Antibody mutations at a helical surface of FliS

The binder covers a mostly helical surface of FliS, a flagellar secretion chaperone from Aquificota, where acidic and basic side chains lie beside a hydrophobic patch. It is an antibody Fv, with its heavy and light chains each numbered sequentially. Every structure and binding outcome here is computed, and none has been measured.

Target: MTNPYSAYENNYTQIESKEDLLIKTYEEILSLLNIAKFALQENDIKTKAESITKITDAILVLKASLDKESGREIAENLDKLYDFCIEELLKANTLNKEEHIQNVIEVLTPIYEGFKEARKNLNENR

Starting binder: VH: QVQLVQSGAEVKKPGASVKVSCKGSGYTFADVNIHWVRQAPGQRLEWIGEIDADDGYTYYNQKFKGRVTLTVDISASTAYMELSSLRSEDTAVYYCARSLPGLRGLDIWGQGTLVTVSS VL: DVVMTQSPLSLPVTPGEPASISCRSSQSLKYGFFGDYLNWYLQKPGQSPQLLIYGGSNRASGVPDRFSGSGSGTDFTLKISRVEAEDVGVYYCMQDLLAPYTFGQGTKVEIK

The predicted pose of the binder on its target:
Amino acid sequence: MTNPYSAYENNYTQIESKEDLLIKTYEEILSLLNIAKFALQENDIKTKAESITKITDAILVLKASLDKESGREIAENLDKLYDFCIEELLKANTLNKEEHIQNVIEVLTPIYEGFKEARKNLNENR
Amino acid sequence: QVQLVQSGAEVKKPGASVKVSCKGSGYTFADVNIHWVRQAPGQRLEWIGEIDADDGYTYYNQKFKGRVTLTVDISASTAYMELSSLRSEDTAVYYCARSLPGLRGLDIWGQGTLVTVSS
Amino acid sequence: DVVMTQSPLSLPVTPGEPASISCRSSQSLKYGFFGDYLNWYLQKPGQSPQLLIYGGSNRASGVPDRFSGSGSGTDFTLKISRVEAEDVGVYYCMQDLLAPYTFGQGTKVEIK
Repeated sequence: MTNPYSAYENNYTQIESKEDLLIKTYEEILSLLNIAKFALQENDIKTKAESITKITDAILVLKASLDKESGREIAENLDKLYDFCIEELLKANTLNKEEHIQNVIEVLTPIYEGFKEARKNLNENR
Repeated sequence: QVQLVQSGAEVKKPGASVKVSCKGSGYTFADVNIHWVRQAPGQRLEWIGEIDADDGYTYYNQKFKGRVTLTVDISASTAYMELSSLRSEDTAVYYCARSLPGLRGLDIWGQGTLVTVSS
Repeated sequence: DVVMTQSPLSLPVTPGEPASISCRSSQSLKYGFFGDYLNWYLQKPGQSPQLLIYGGSNRASGVPDRFSGSGSGTDFTLKISRVEAEDVGVYYCMQDLLAPYTFGQGTKVEIK
């Protein structure tokens, strides 16, 4: 299996592994996406907007953390997928339509599951 | 109703092992992490480790390195903690608790299982 | 390991009066834009801990609004605006940012 963590820079804090921080970040993003979707269903515009802002900021950090030299094609693909997610979040926030939140969930979920699989394989070799 | 139900109290001799079960209900078992936390008499709460109920990925507190094993049986909606080479200082109430992805704290706790280690 | 330090360790209160508990971590619990990974629990006599506050300031479901959390980074506070008899027990702060996750010593709140 290709190591998808090679798409990211190694400039993390001295306290967490790159793999664990990335999984933690994805879990927070997916949780906030579900909160935003529920908030839209309940017409809770404040919670929706706060959640989308946090998600967008986190995805921008993920995008900025990409190492395109080491990650090559994987990093470039993630960069494009993050741009798509940011555009959909803008639409969700301005149009108040949950389909745009669902589109982001559908993009990020398989990526998250792939990172979980890769972390498990890396730790089995350690 | 969401709940975690643990196995009953155990009395063990030094050197033995104990396996505590934690059965979840009222939610999709594979969607959470199960944590284990213990409390010795008069002491603070102490985190033992966690297991992702979906893929079985574990984290252990290094204090328990080599003595603790966390497992799940998804079909039984049950998590297990096994602690080996028991000592008298392992006498404590052992709790399981769940967290949702995104680190929302430990929102549901089991009732606790008293493990007494005595000669 | 992240060391969590609570004060006071014992807090006798009069019903109806406010209470305040401090929690300090040995390093920052803030992670990016997701906020602080600091939780508060109440362990009533003979019971399991119950979650009161997560993420520094968010009340868990069913928790009365007399409980509030504040602070950021390394310094956190739990406040009870008016203590009731049912609020007695031991309060713990916990960090869930960096494994091993760690708890404070506990603050025993009791009615005097």

Binder residues are marked heavy or light, and unmarked residues belong to FliS. Each mutant is made from, and compared with, the best design so far, called the reference.

Heavy G102 in CDR-H3 only grazes E27, E28 and S31. Can heavy G102Y be regarded as beneficial for engaging FliS? No, it is predicted to be highly detrimental. No reliable binding arrangement emerges, so the cause is uncertain, but a ring may not fit where glycine sits.

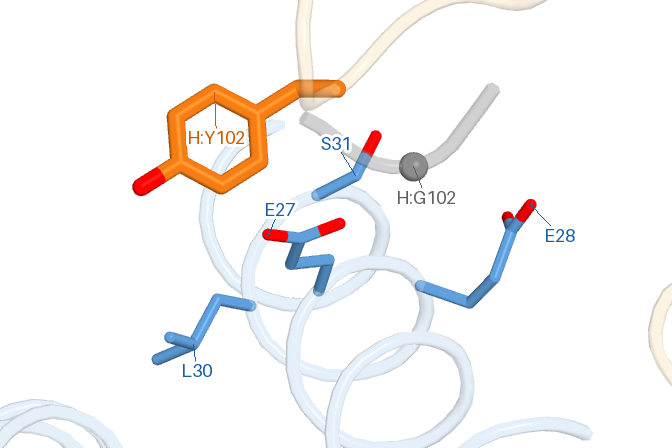
Heavy G102Y beside E27, E28 and S31, with the old side chain gray, the new one orange and target residues blue. Throughout, dashed lines are the polar contacts of just the one model drawn; a bond that most other predictions lack is treated as absent in the text.

Heavy Y57 in CDR-H2 lies against R119 and K120 and hydrogen-bonds to N123, while light Y37 in CDR-L1 touches K24 and hydrogen-bonds to E28. Should heavy Y57R + light Y37F be considered a downgrade? Yes, a large predicted downgrade. The mutant cannot be placed with confidence. An arginine near positive residues and a missing hydroxyl near E28 are both plausible causes.

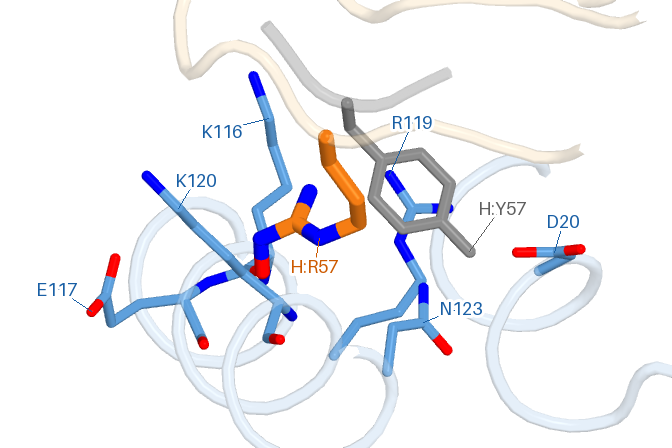
Heavy Y57R near R119, K120 and N123.

In CDR-L1, light F34 rests on T25, E28, L32 and A58, and light Y37 on K24 and E28. Is light F34E + light Y37N a gain, a loss or neutral? Neutral, as modelled, so the reference stays. Light E34 still touches E28 and L32, while light N37 scarcely reaches K24. Elsewhere, heavy R104 nears the like-charged K24, and heavy D52 and heavy D55 gain salt bridges to R119, which may offset the lost packing.

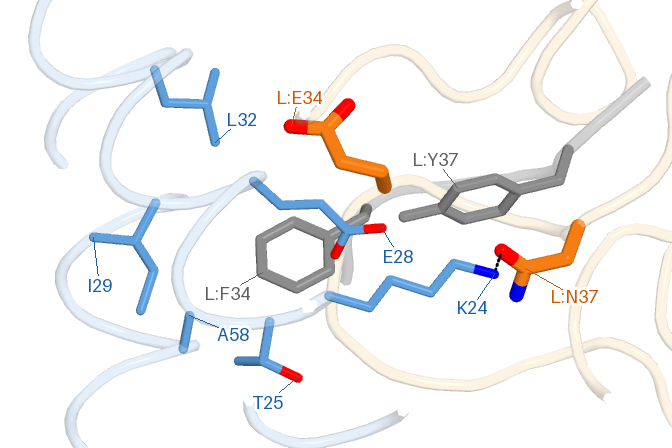
Light F34E + light Y37N with K24, E28, L32 and A58.

Heavy D52 in CDR-H2 forms a salt bridge with K116, and light F33 in CDR-L1 covers D57 and V61. How does heavy D52P + light F33W change binding? It severely erodes predicted binding. With no dependable pose, the explanation is tentative: proline removes a charge and may distort its loop, while tryptophan may be too bulky.

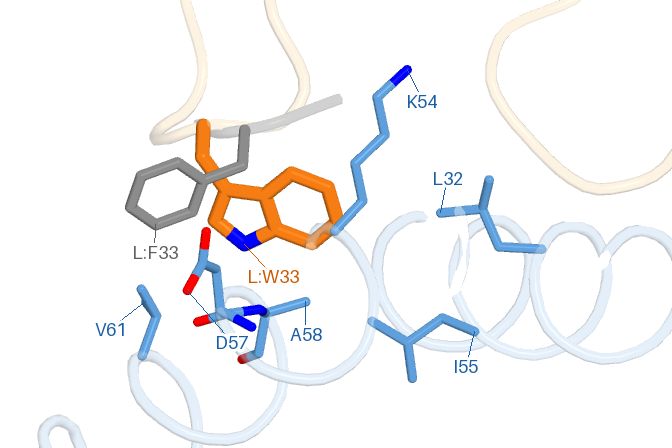
Light F33W near D57, A58 and V61.

Light A99 in CDR-L3 makes no consistent contact with FliS. Is the binder improved by light A99I? It appears so, by a large computed margin, and this mutant becomes the reference. Light I99 packs against E16 and D20 and makes a backbone hydrogen bond with S17, suggesting that the larger side chain fills unused space.

The pose also shifts. Heavy D52 and heavy D55 gain salt bridges to R119, while heavy E50 approaches the like-charged D20. Hydrogen bonds from heavy D55 to K120, heavy Y57 to N123 and heavy Y59 to D20 disappear.

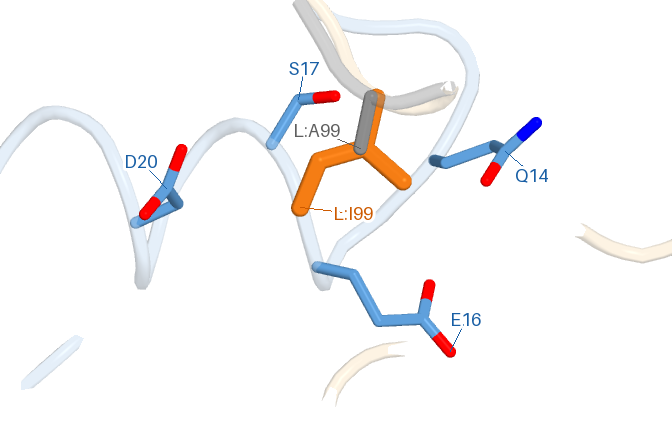
Light A99I beside E16, S17 and D20, with the old binder laid onto the new pose.

Heavy D52 now pairs with K116 and R119, whereas heavy L106 in CDR-H3 has no lasting target contact. Would heavy D52E + heavy L106I make a poorer binder? No, a better one by prediction, and both mutations enter the reference. Heavy E52 keeps the salt bridges, heavy I106 still lacks steady contact, and heavy R104 gains packing against E28. Glutamate's extra reach or a subtle adjustment of CDR-H3 could be responsible, but the effects cannot be separated.

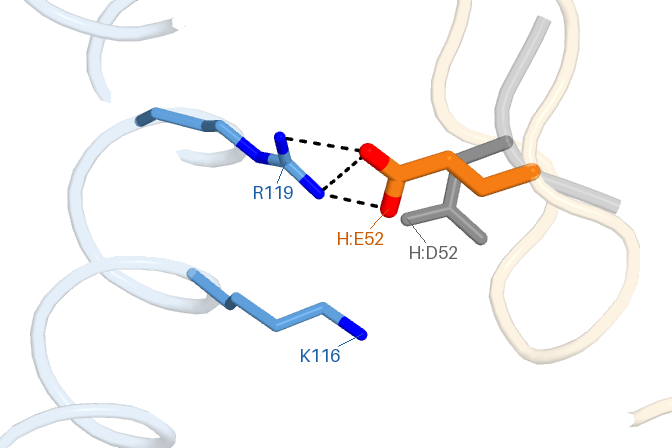
Heavy D52E with K116 and R119.

Light L97 in CDR-L3 sits against L21. Can light L97W be regarded as beneficial? No, it is computed to be strongly detrimental. Tryptophan touches L21 and K24 and makes a backbone hydrogen bond with K24. The heavy-chain hydrogen bonds lost earlier return, although heavy Y59 loses packing with E16 and heavy R104 with E28. These contacts do not readily explain so large a drop. Perhaps the bulky ring changes how the binder sits.

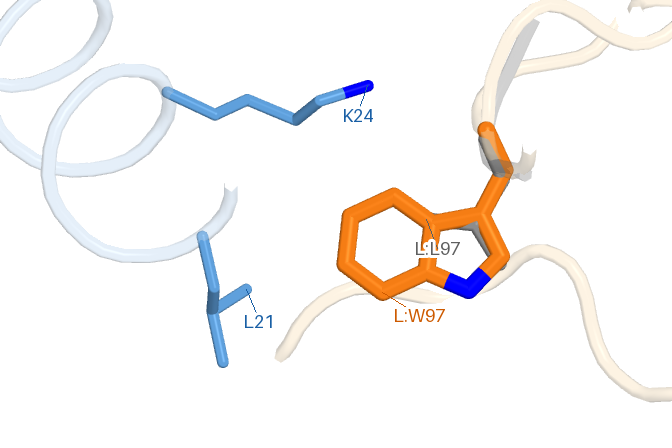
Light L97W beside L21 and K24, with the old binder laid onto the new pose.

Light I99 touches E16 and D20, with a backbone hydrogen bond to S17. Is light I99K a downgrade from the reference? No, it is a predicted upgrade and is carried forward. Lysine lies along D20 and forms a salt bridge with it, probably combining useful bulk with a complementary charge. Heavy E50 is no longer close to D20, and heavy Y59 regains its hydrogen bond there.

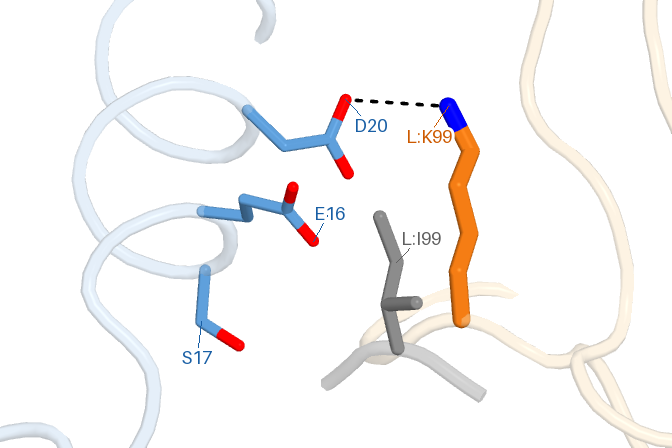
Light I99K with E16, S17 and D20.

Heavy D55 forms salt bridges with K116 and R119, and heavy Y57 spans R119, K120 and N123. Does heavy D55W + heavy Y57Q count as gain, loss or neutral? A large loss in modelled binding. Heavy W55 touches K116 and E117, while heavy Q57 touches K120 and hydrogen-bonds to N123. Light K99 also loses its hold on D20. The new contacts seem a poor exchange for charge pairing and tyrosine's broad face.

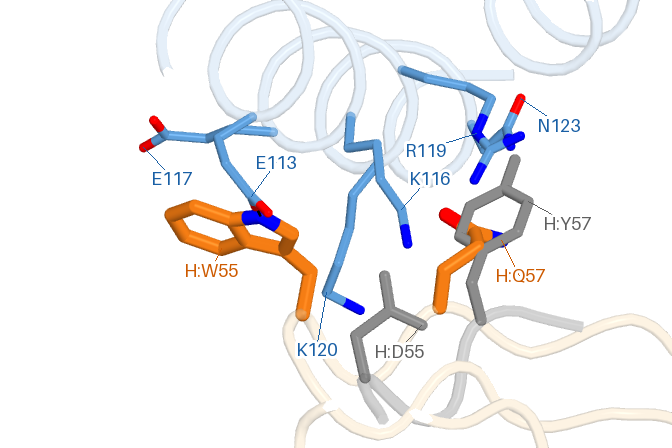
Heavy D55W + heavy Y57Q with K116, E117, R119, K120 and N123.

Light G35 in CDR-L1 has no regular partner on FliS. What does light G35P do to binding? It leaves predicted binding about as it is, and is not kept. Proline finds no partner either. Light F34 and light Y37 lose some packing, while light L97 gains a backbone hydrogen bond with K24. The loop apparently tolerates a stiffer residue.

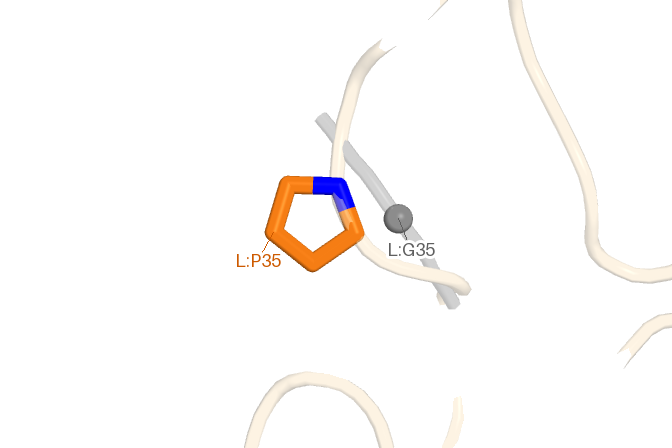
Light G35P, with no target residue near enough to be drawn.

Light K99 holds D20 through packing and a salt bridge. Is the binder improved by light K99N? It appears not, as computed binding worsens. Asparagine merely brushes E16, and probably lacks both the length and the charge to engage D20.

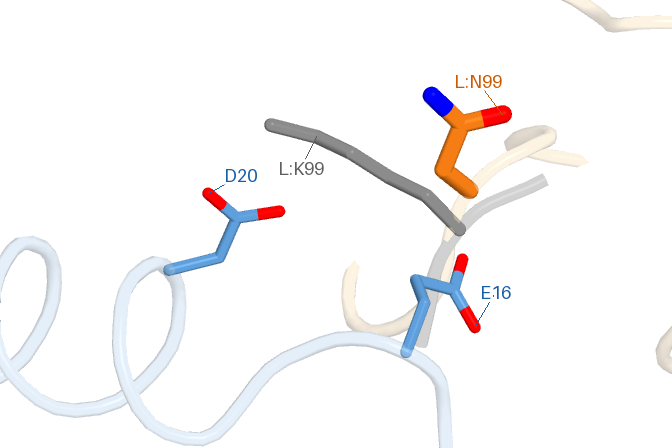
Light K99N near E16 and D20.

Heavy Y57 rests on R119, K120 and N123, and light Y31 in CDR-L1 rests on L21. With heavy Y57S + light Y31H, would the binder be poorer? Yes, it is expected to be poorer. Heavy S57 hardly reaches K120, while light H31 keeps L21 and hydrogen-bonds to T25. Heavy D55 loses its salt bridges. A looser CDR-H2 contact is a plausible reason, though either mutation could contribute.

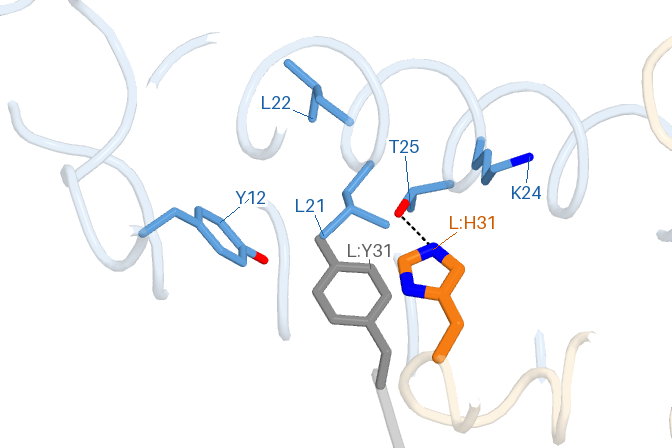
Light Y31H near L21, K24 and T25.

Light L97 contacts L21 in the reference. Can light L97M be called beneficial? No, it is inconsequential in the prediction, so leucine stays. Methionine touches Y12 and L21 and makes a backbone hydrogen bond with K24, while light Y37 loses packing. A flexible hydrophobic chain seems easier to accommodate here than tryptophan's rigid rings.

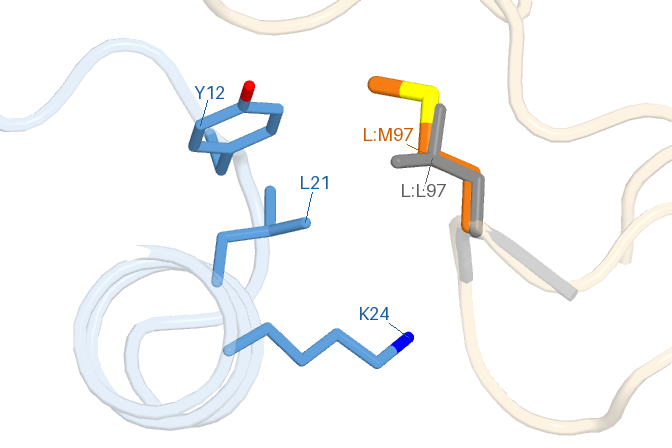
Light L97M with Y12, L21 and K24.

Light Y31 lies against L21. Should light Y31I be considered a downgrade? Yes, a computed downgrade. Isoleucine only skims L21. Despite some new contacts elsewhere, light L97 loses L21, light K99 loses packing with D20, and heavy D55 loses its bridge to K116. The shorter, branched side chain probably cannot match the ring's reach.

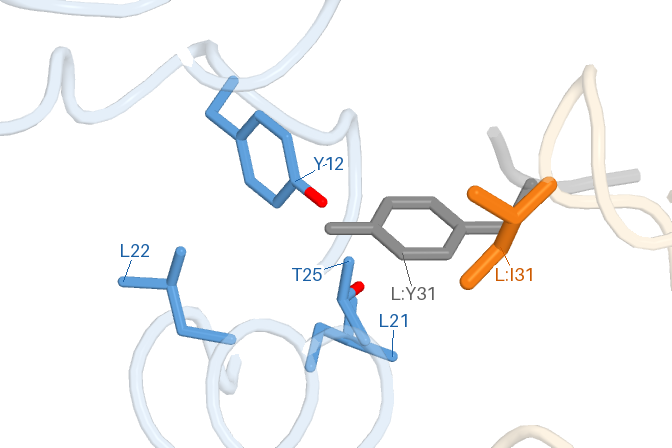
Light Y31I near Y12, L21 and T25.

In CDR-L3, light K99 pairs with D20 and light Y101 hydrogen-bonds to K24. Is light K99I + light Y101F a gain, a loss or neutral? A large predicted loss. Light I99 touches E16, and light F101 has no stable contact. The drop exceeds the earlier gap between isoleucine and lysine, which suggests that the missing hydroxyl adds to the cost of the lost salt bridge.

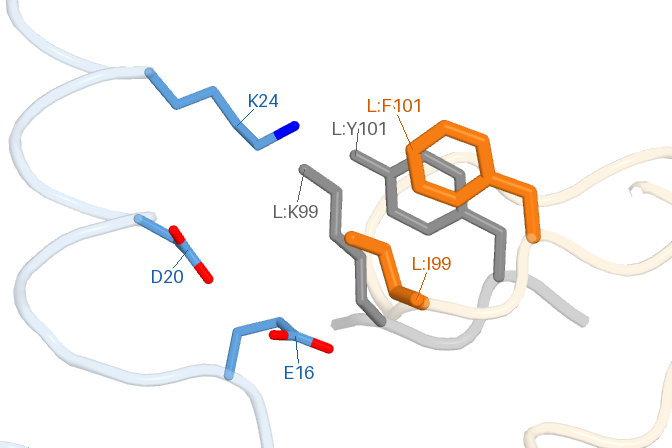
Light K99I + light Y101F with E16, D20 and K24.

The best design overall carries heavy D52E + heavy L106I + light A99K. It is predicted to bind far better than the starting binder, with a confidently modelled interface.

Final binder: VH: QVQLVQSGAEVKKPGASVKVSCKGSGYTFADVNIHWVRQAPGQRLEWIGEIEADDGYTYYNQKFKGRVTLTVDISASTAYMELSSLRSEDTAVYYCARSLPGLRGIDIWGQGTLVTVSS VL: DVVMTQSPLSLPVTPGEPASISCRSSQSLKYGFFGDYLNWYLQKPGQSPQLLIYGGSNRASGVPDRFSGSGSGTDFTLKISRVEAEDVGVYYCMQDLLKPYTFGQGTKVEIK

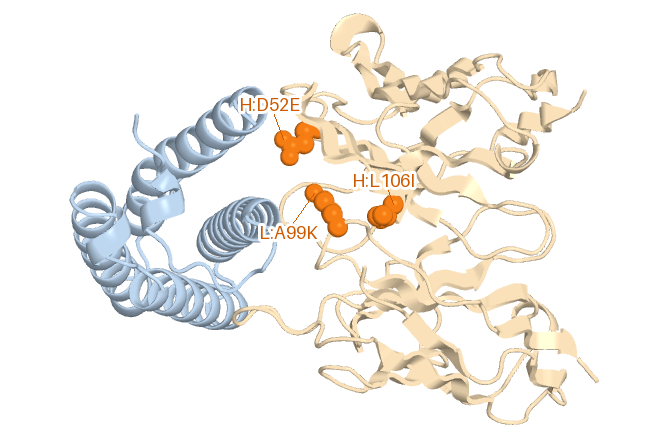
The whole final complex, with FliS pale blue, the binder pale orange and side chains that differ from the start as orange spheres.

What does FliS want from a binder? The predictions most clearly favor a side chain at light 99 that reaches D20, with lysine the best of those tried. They also favor acidic residues at heavy 52, 54 and 55, facing the basic patch of K116 and R119. Heavy R104 complements E28 in the model, though it is never varied.

Around these charges, the favored design keeps aromatic side chains: light Y31 on L21, heavy Y57 across R119, K120 and N123, and light Y101 hydrogen-bonded to K24. The evidence for the latter two comes only from paired mutations. Light 97 suits a medium-sized hydrophobic residue, leucine or methionine. Light F33, light F34 and light Y37 add packing, although one joint replacement of the latter two is tolerated.

The predictions disfavor large rings at heavy 102 and light 97, isoleucine at light 31, and mutations that give up the charge pairs with D20, K116 and R119.